# Interface edits in an antibody Fv against a putative amidohydrolase

The target was a putative amidohydrolase (omega amidase) from Bacillota.

Target sequence: MDKIKVAAVQMPTVADKMENVRAVKDYLDKLKDYKPDFVVLPEMFCCPYQTSNFPVYAEKDGGPVWTQLSEYARQYGIYLIGGSVPEKDDQGSVYNTSYIFDRQGKQTGKHRKVHLFDIDIIGGQNF

Starting antibody, numbered sequentially along each chain: VH: EVQLQQSGAEIVRSGASVKLSCAASGFDLKKHFVHWVKQRPEQGLEWIGWIHPASGNAAYAPKFQGKATMTADTSSNTAYLQLSRLTSEDTAVYFCNGDPLTYSEYHVNYWGQGTTLTVSS VL: DVLMTQTPLSLPVSLGDQASISCRSSQSLQDALGINYLEWYLQKPGQSPKLLIYKASNRASGVPDRFSGSGSGTDFTLKISRVEAEDLGVYYCFQTLNMPYTFGGGTKLEIK

Computed backbone of the complex, before any changes:
């Protein structure tokens, strides 16, 4: 019976967005000999996990974080499930978004979780 | 109109270098991988490599390592292929290809018209 | 390098015939998810190649449904159910699983 190798990354998050993104490389390097088929990053791996941070860290689709995850998938020849990252659209709405990249670095999946302000209760933080 | 417009035909002496261009219009090159493909007269297609224009990172077939240098300028929406130390074996048509980074129901890739390179002794 | 072998090298057909082109790879083009990284291209005389099929069986945008791709692993087939004059040219398979990416040697479709 063939196995699919999955590696889930657990990593601390620092305030600098791109430092978090660069840290992913170190984990991918440590996984080289395991030769995973899939690597799964944590939810909101690139920013401190509080909803007040999401608008500050948010990027449009195809921004610097998206680009680097694409490059990691291509460079390491892996399916990369980007956990989730804050994404903003042209109207400024912010989403909790998971990007999936195939072994060529192409986005093969995108899932916007709950719109962060869709269930806002009288301006309170949504869960 | 969506297209990749490649630079015109070149006749270049052996030992020289040449830089071919591939300009995108009607779409954003940084949202595509750019592949380069070589076709010698009456021969098949040969993959040179690909570049990720947004990052500038490139990967080459081993045969073209040291021969080809791919670059991209996202501000001018143009990709480049530089070929060095030219020999008669470099005489060919060179195609660029824009390969979308994201799959869609309207999936297509885009090809330039090709640039004919002739290397003279 | 992955060797891509196409057969036949030349395929004469009459208009309206079915055509079938084979591509065999020296290594499996199937990944752990069962995805086959095999593309088919048509290069008409004097033109650049045009994508017909990606991931072995998916038609690219604008490609008529008379074109179909099938196969997995190391053996792939492109079929044209009813050949039209505009289908003339050289067909290439292309693998994108293992670097360097490689084309097959081509199959020339000719009307006779």
């Amino acid at each position: 019976m063939d196995k699919i190798k999955v590696a889930a990354v657990q990593m601390p998050t620092v305030a600098d967005k791109m430092e978090n993104v660069r840290a992913v490389k170190d984990y991918l390097d440590k996984l080289k000999d395991y030769k995973p088929d899939f690597v799964v990053l944590p939810e909101m791996f690139c920013c401190p996990y509080q909803t007040s941070n999401f608008p500050v860290y948010a990027e449009k689709d195809g921004g610097p974080v998206w680009t680097q995850l694409s490059e990691y998938a291509r460079q390491y020849g892996i399916y990369l499930i980007g956990g989730s990252v804050p994404e903003k659209d042209d109207q400024g709405s912010v989403y909790n978004t998971s990007y999936i990249f195939d072994r060529q670095g192409k986005q093969t999946g995108k899932h916007r979780k709950v719109h962060l302000f869709d269930i806002d209760i009288i301006g309170g933080q949504n869960f | 109109e969506v297209q990749l417009q490649q630079s015109g035909a070149e006749i270049v002496r052996s030992g020289a270098s040449v830089k071919l261009s591939c300009a995108a219009s009607g779409f954003d090159l940084k949202k595509h991988f750019v592949h380069w493909v070589k076709q010698r007269p009456e021969q098949g297609l040969e993959w040179i490599g690909w570049i990720h224009p947004a990052s500038g990172n490139a990967a080459y077939a081993p045969k073209f390592q040291g021969k080809a240098t791919m670059t991209a300028d996202t501000s001018s929406n143009t990709a480049y292929l530089q070929l060095s130390r030219l020999t008669s074996e470099d005489t060919a048509v060179y195609f660029c290809n824009g390969d979308p980074l994201t799959y869609s129901e309207y999936h297509v890739n885009y090809w330039g018209q090709g640039t004919t390179l002739t290397v003279s002794s | 390098d992955v060797l891509m072998t196409q057969t036949p090298l030349s395929l004469p057909v009459s208009l309206g015939d079915q055509a079938s082109i084979s591509c065999r790879s020296s290594q499996s083009l199937q990944d752990a998810l069962g995805i086959n990284y095999l593309e088919w291209y048509l290069q008409k005389p004097g033109q650049s190649p045009k994508l017909l099929i990606y991931k072995a069986s998916n038609r690219a945008s604008g490609v008529p449904d008379r074109f179909s791709g099938s196969g997995s692993g190391t053996d792939f087939t492109l079929k044209i159910s009813r050949v039209e004059a505009e289908d003339l040219g050289v067909y290439y398979c292309f693998q994108t699983l293992n670097m360097p990416y490689t084309f097959g040697g081509g199959t020339k479709l000719e009307i006779k």

All structures and outcomes were computational predictions, and none was measured in the laboratory.

## The heavy-chain loops near target W66

The first round introduced heavy L101V + Y106P into CDR-H3. The leucine had rested against target W66 and formed a main-chain hydrogen bond with target Q107, while the tyrosine had no lasting target contact. The variant was predicted to bind more tightly and became the current lead. Valine kept both interactions, proline made no stable contact, and heavy Y103 lost a hydrogen bond to target D102. These contacts did not explain the gain, and neither edit could be credited alone.

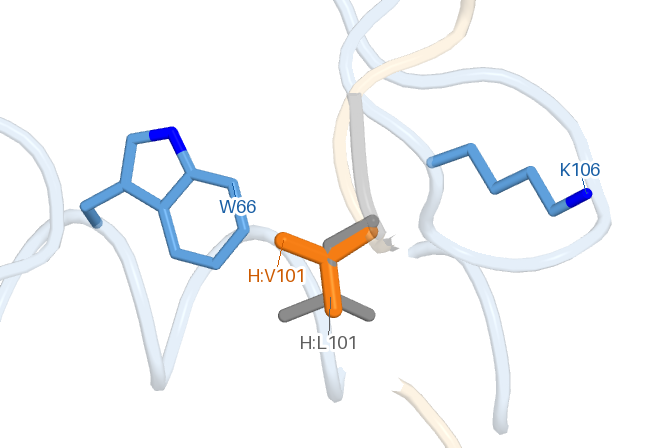
Heavy L101V beside target W66 and K106, with the old side chain in gray, the new one in orange and target residues in blue. Only one of the repeated predictions is pictured each time, with dashes for its possible hydrogen bonds; some don't hold up in repeat predictions, and the text doesn't count them.

Round two made heavy A54R in CDR-H2, where alanine had only grazed target T67. This was a better predicted binder, and the edit was carried forward. Arginine lay across target G62, W66 and T67, suggesting that its length reached surface that a methyl group could not. Nearby, heavy H52 switched its hydrogen bond from target E71 to S70.

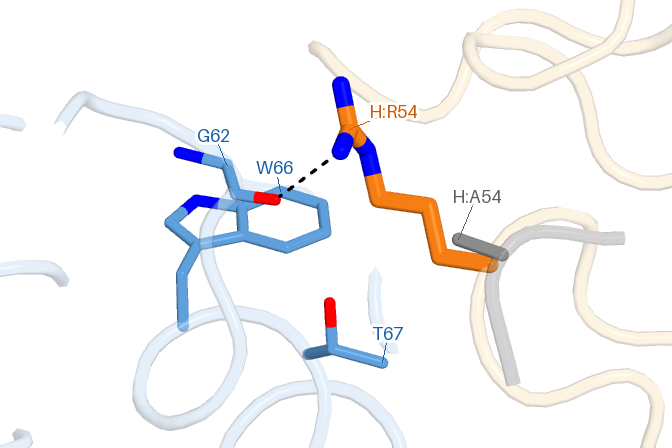
Heavy A54R with target G62, W66 and T67.

## The light-chain contacts

In round three, light L33E replaced a CDR-L1 leucine nestled against target I4, F38 and Y79. The design was expected to be a weaker binder than the current lead and was dropped. Glutamate retained only the contact with target F38, probably because a charged group suited this hydrophobic patch poorly.

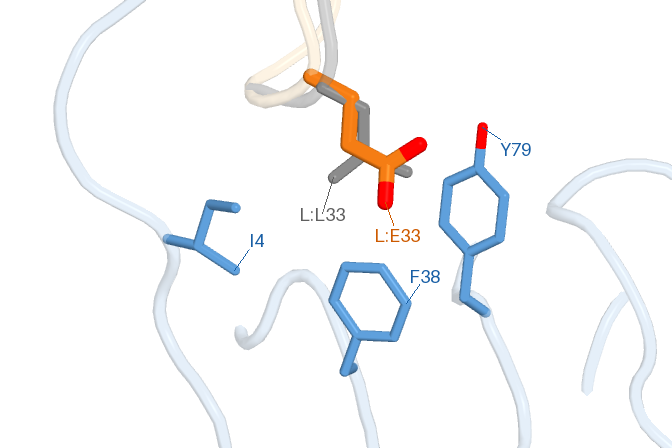
Light L33E with target I4, F38 and Y79.

Round four combined light D31T + T96F. The aspartate had formed a hydrogen bond with target Y79 and a salt bridge with target R103, and the CDR-L3 threonine had bonded to target Q104 through both backbone and side chain. The variant was predicted to bind far more weakly and was not kept. The new residues still touched target Y79 and Q104, but of those polar links only the backbone bond survived. Heavy Y103 also lost its main-chain bond to target Q107. Simple packing apparently could not replace these interactions.

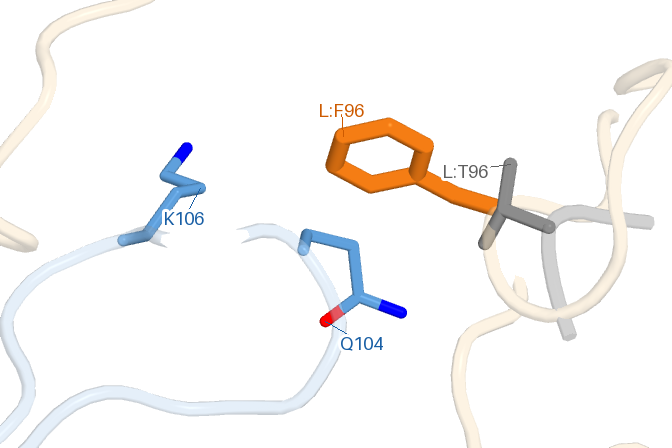
Light T96F with target Q104 and K106.

## The heavy chain along the target strand and helix

Round five tested heavy P100S, at a CDR-H3 proline that only brushed target K106. The result was a poorer predicted binder, so the current lead stood. Serine made equally little contact, but heavy Y103 lost its main-chain bond to target Q107 while gaining contacts with target D102 and K106. Removing the rigid proline may have let this version of the loop shift.

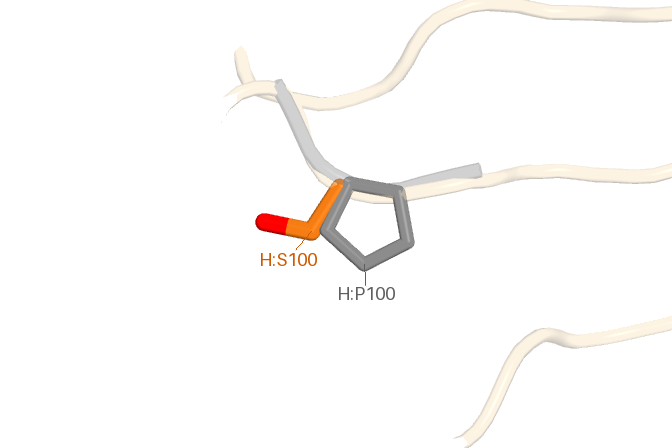
Heavy P100S, with no target residue near enough to be drawn.

Heavy F33I + Y103N followed in round six. The CDR-H1 phenylalanine had covered target R74, G105 and K106, while the tyrosine had touched target T108 and paired with the backbone of target Q107. The pair was expected to give a much weaker binder and was discarded. Isoleucine reached only target R74. Asparagine kept the backbone bond but traded target T108 for D102 and K106. Losing a flat ring that spanned helix and strand was a plausible cause, although the edits were not separated.

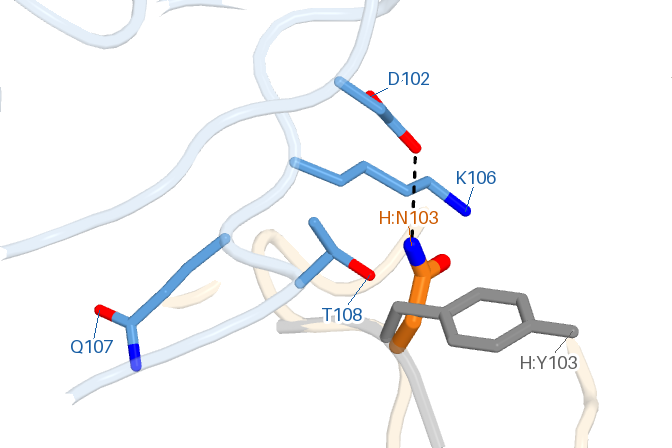
Heavy Y103N with target D102, K106, Q107 and T108.

Round seven made heavy R54Y, replacing the arginine that lay over target G62, W66 and T67. This design was predicted to bind much more weakly, and arginine stayed. Tyrosine touched target G63, P64 and T67 instead, and heavy H52 lost its hydrogen bond to target S70. The rigid ring seemed unable to follow the flexible arginine's path to target W66.

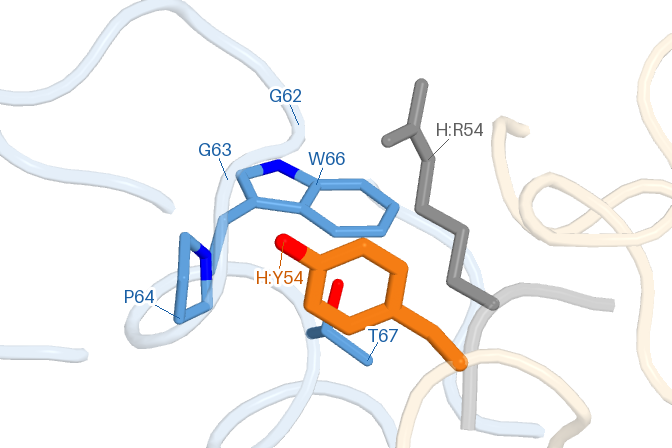
Heavy R54Y with target G62, G63, P64, W66 and T67.

## Contacts across the heavy and light loops

Round eight joined heavy N57K + light D31L. The CDR-H2 asparagine had made a backbone hydrogen bond with target R74, and the aspartate had engaged target Y79 and R103. A far poorer predicted binder resulted, leaving the current lead in place. The antibody could not be placed reliably, so its new contacts were unknown. Adding positive charge near target R74 and removing the acidic partner of target R103 might each have contributed.

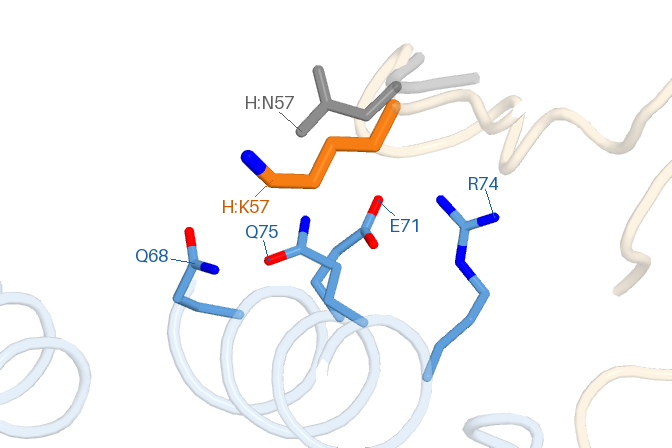
Heavy N57K laid onto the earlier design's pose, with target Q68, E71, R74 and Q75.

In round nine, the edits were heavy S55L + heavy V101Y + light Y37V. The serine had hydrogen-bonded to target E71, the valine had contacted target W66 and Q107, and the light-chain tyrosine had bonded to target Y79 while leaning on target R103. The variant was expected to be a far weaker binder and was set aside. Its position on the target was too uncertain to interpret, though the removal of two hydrogen-bonding hydroxyls was one possible cause.

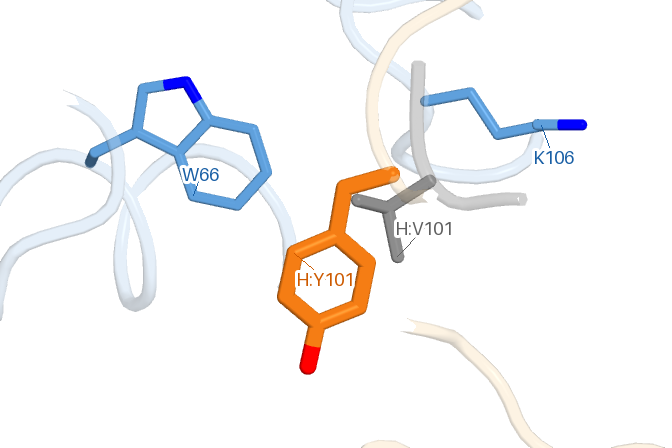
Heavy V101Y with target W66 and K106.

Round ten brought heavy R54L + heavy N57L + light D31E. The arginine had covered target G62, W66 and T67, the asparagine had bonded to target R74, and the aspartate to target Y79 and R103. The combination was predicted to bind far more weakly and was not retained. Glutamate preserved both polar links, but heavy L54 merely skimmed target G62, heavy L57 rested on target E71, and heavy H52 left target S70. This pointed toward the CDR-H2 edits without proving them responsible.

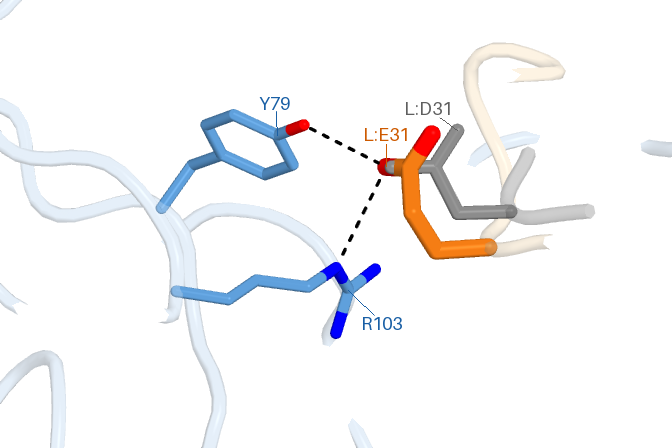
Light D31E with target Y79 and R103.

Heavy R54I + D99E + T102I made up round eleven. Besides the arginine on target G62, W66 and T67, it changed an aspartate salt-bridged to target K106 and a threonine that scarcely reached target Q107. It yielded a much poorer predicted binder, and the current lead was unchanged. Glutamate bridged to both target R74 and K106, and heavy I102 met target W66, but heavy I54 touched only target T67. Heavy H52 again lost its bond to target S70, and heavy F33 and W50 lost contact with target K106 and Q104, respectively. The added salt bridge apparently did not offset these losses.

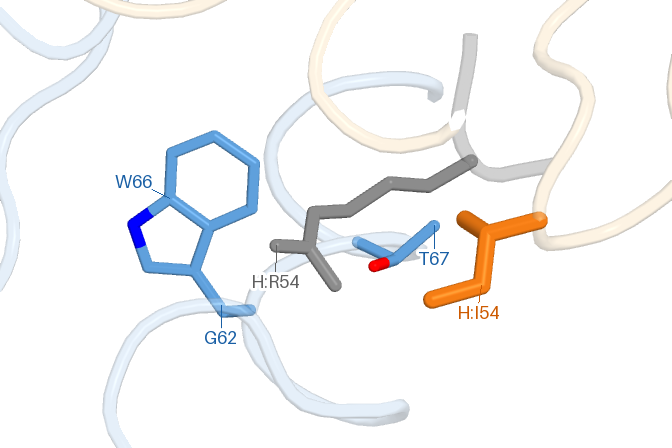
Heavy R54I with target G62, W66 and T67.

Round twelve tested heavy F33K + light D31A + light Y37G. The phenylalanine had spanned target R74, G105 and K106, and both light-chain residues had engaged target Y79 and R103. Expected to be a much weaker binder, the variant was dropped. No dependable arrangement of the complex emerged. Lysine between two basic target residues could have been repelled, while alanine and glycine offered no polar side chains.

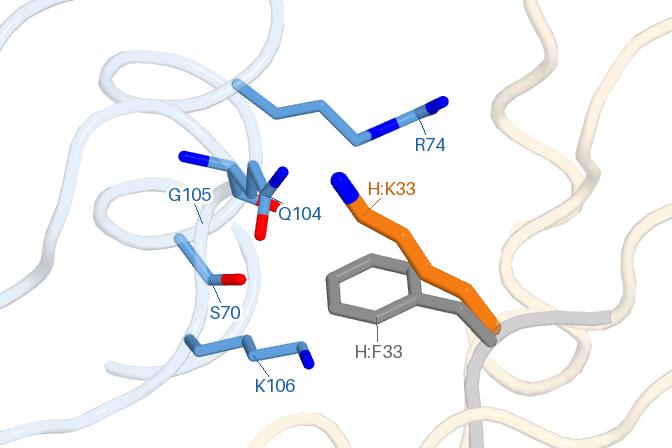
Heavy F33K laid onto the earlier design's pose, with target S70, R74, Q104, G105 and K106.

Round thirteen combined heavy V101T + light L33G + light Y37S. The valine had met target W66 and Q107, the leucine target I4, F38 and Y79, and the tyrosine target Y79 and R103. The design was predicted to bind more weakly and was not adopted. Threonine reproduced valine's contacts, whereas glycine and serine hardly engaged the target. Light D31 also lost its salt bridge, and light T96 its backbone bond. The shortened light-chain residues were therefore the likelier cause.

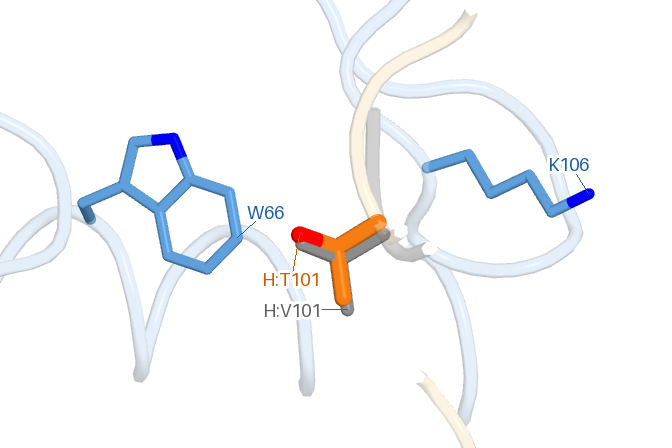
Heavy V101T with target W66 and K106.

## CDR-H3 beside target Q107

Round fourteen introduced heavy P100S + T102Y + Y103A. The proline and threonine had lightly touched target K106 and Q107, respectively, while the tyrosine had contacted target T108 and the backbone of target Q107. The variant was expected to be a stronger binder and became the current lead. Serine remained peripheral, heavy Y102 settled against target W66 and Q107, and heavy A103 kept both of its predecessor's interactions without a ring. Because heavy P100S alone had been unfavorable, the gain presumably depended on one or both neighboring edits, perhaps through the new aromatic contact.

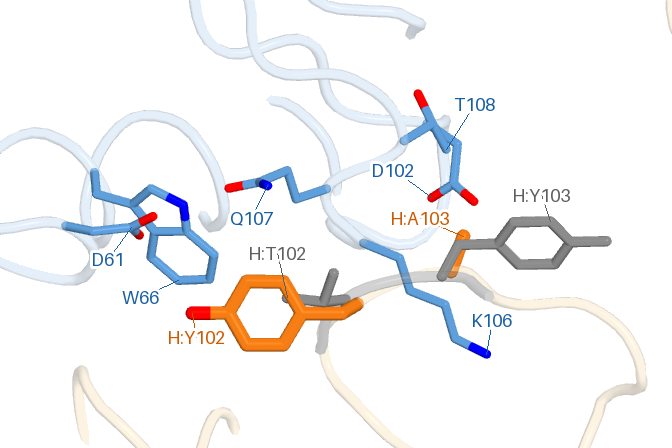
Heavy Y103A + T102Y with target D61, W66, D102, K106, Q107 and T108.

## The whole interface

The best design carried heavy A54R + P100S + L101V + T102Y + Y103A + Y106P with an unchanged light chain, and was predicted to bind far more tightly than the starting antibody.

Final sequence: VH: EVQLQQSGAEIVRSGASVKLSCAASGFDLKKHFVHWVKQRPEQGLEWIGWIHPRSGNAAYAPKFQGKATMTADTSSNTAYLQLSRLTSEDTAVYFCNGDSVYASEPHVNYWGQGTTLTVSS VL: DVLMTQTPLSLPVSLGDQASISCRSSQSLQDALGINYLEWYLQKPGQSPKLLIYKASNRASGVPDRFSGSGSGTDFTLKISRVEAEDLGVYYCFQTLNMPYTFGGGTKLEIK

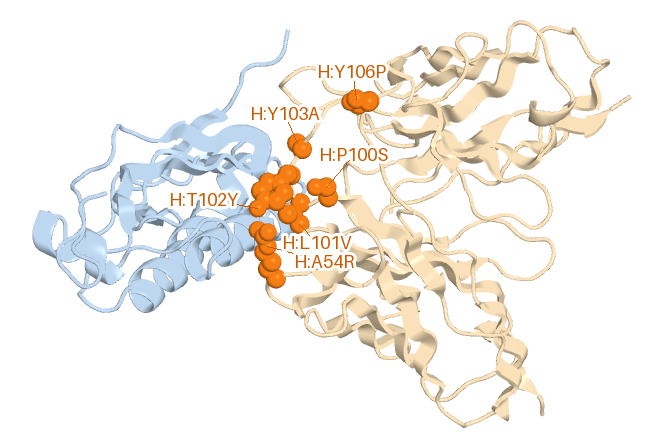
The whole final complex, with the target in pale blue, the binder in pale orange and side chains that differ from the start as orange spheres.

Along the target helix, the predictions favored arginine at heavy 54. Of the residues tried there, only arginine reached target W66, and the hydrogen bond from heavy H52 to target S70 was absent with every alternative. The best design also kept polar heavy S55 and N57 beside target E71 and R74, and aromatic heavy F33 and W50 against target R74.

Along the target strand, the favored arrangement placed acidic heavy D99 opposite target K106 and paired the backbones of heavy 101 and 103 with target Q107. Valine at heavy 101 and tyrosine at heavy 102 covered target W66, and in that setting alanine sufficed at heavy 103.

On the light chain, the predictions favored hydrophobic L33 on the target I4, F38 and Y79 patch, light D31 and Y37 as partners for target Y79 and R103, and the hydroxyl of light T96 for target Q104. They argued directly against glutamate at light 33, tyrosine at heavy 54 and heavy P100S on its own. Less certainly, since those edits came in combinations, they disfavored removing the ring of heavy F33 or the light chain's polar contacts.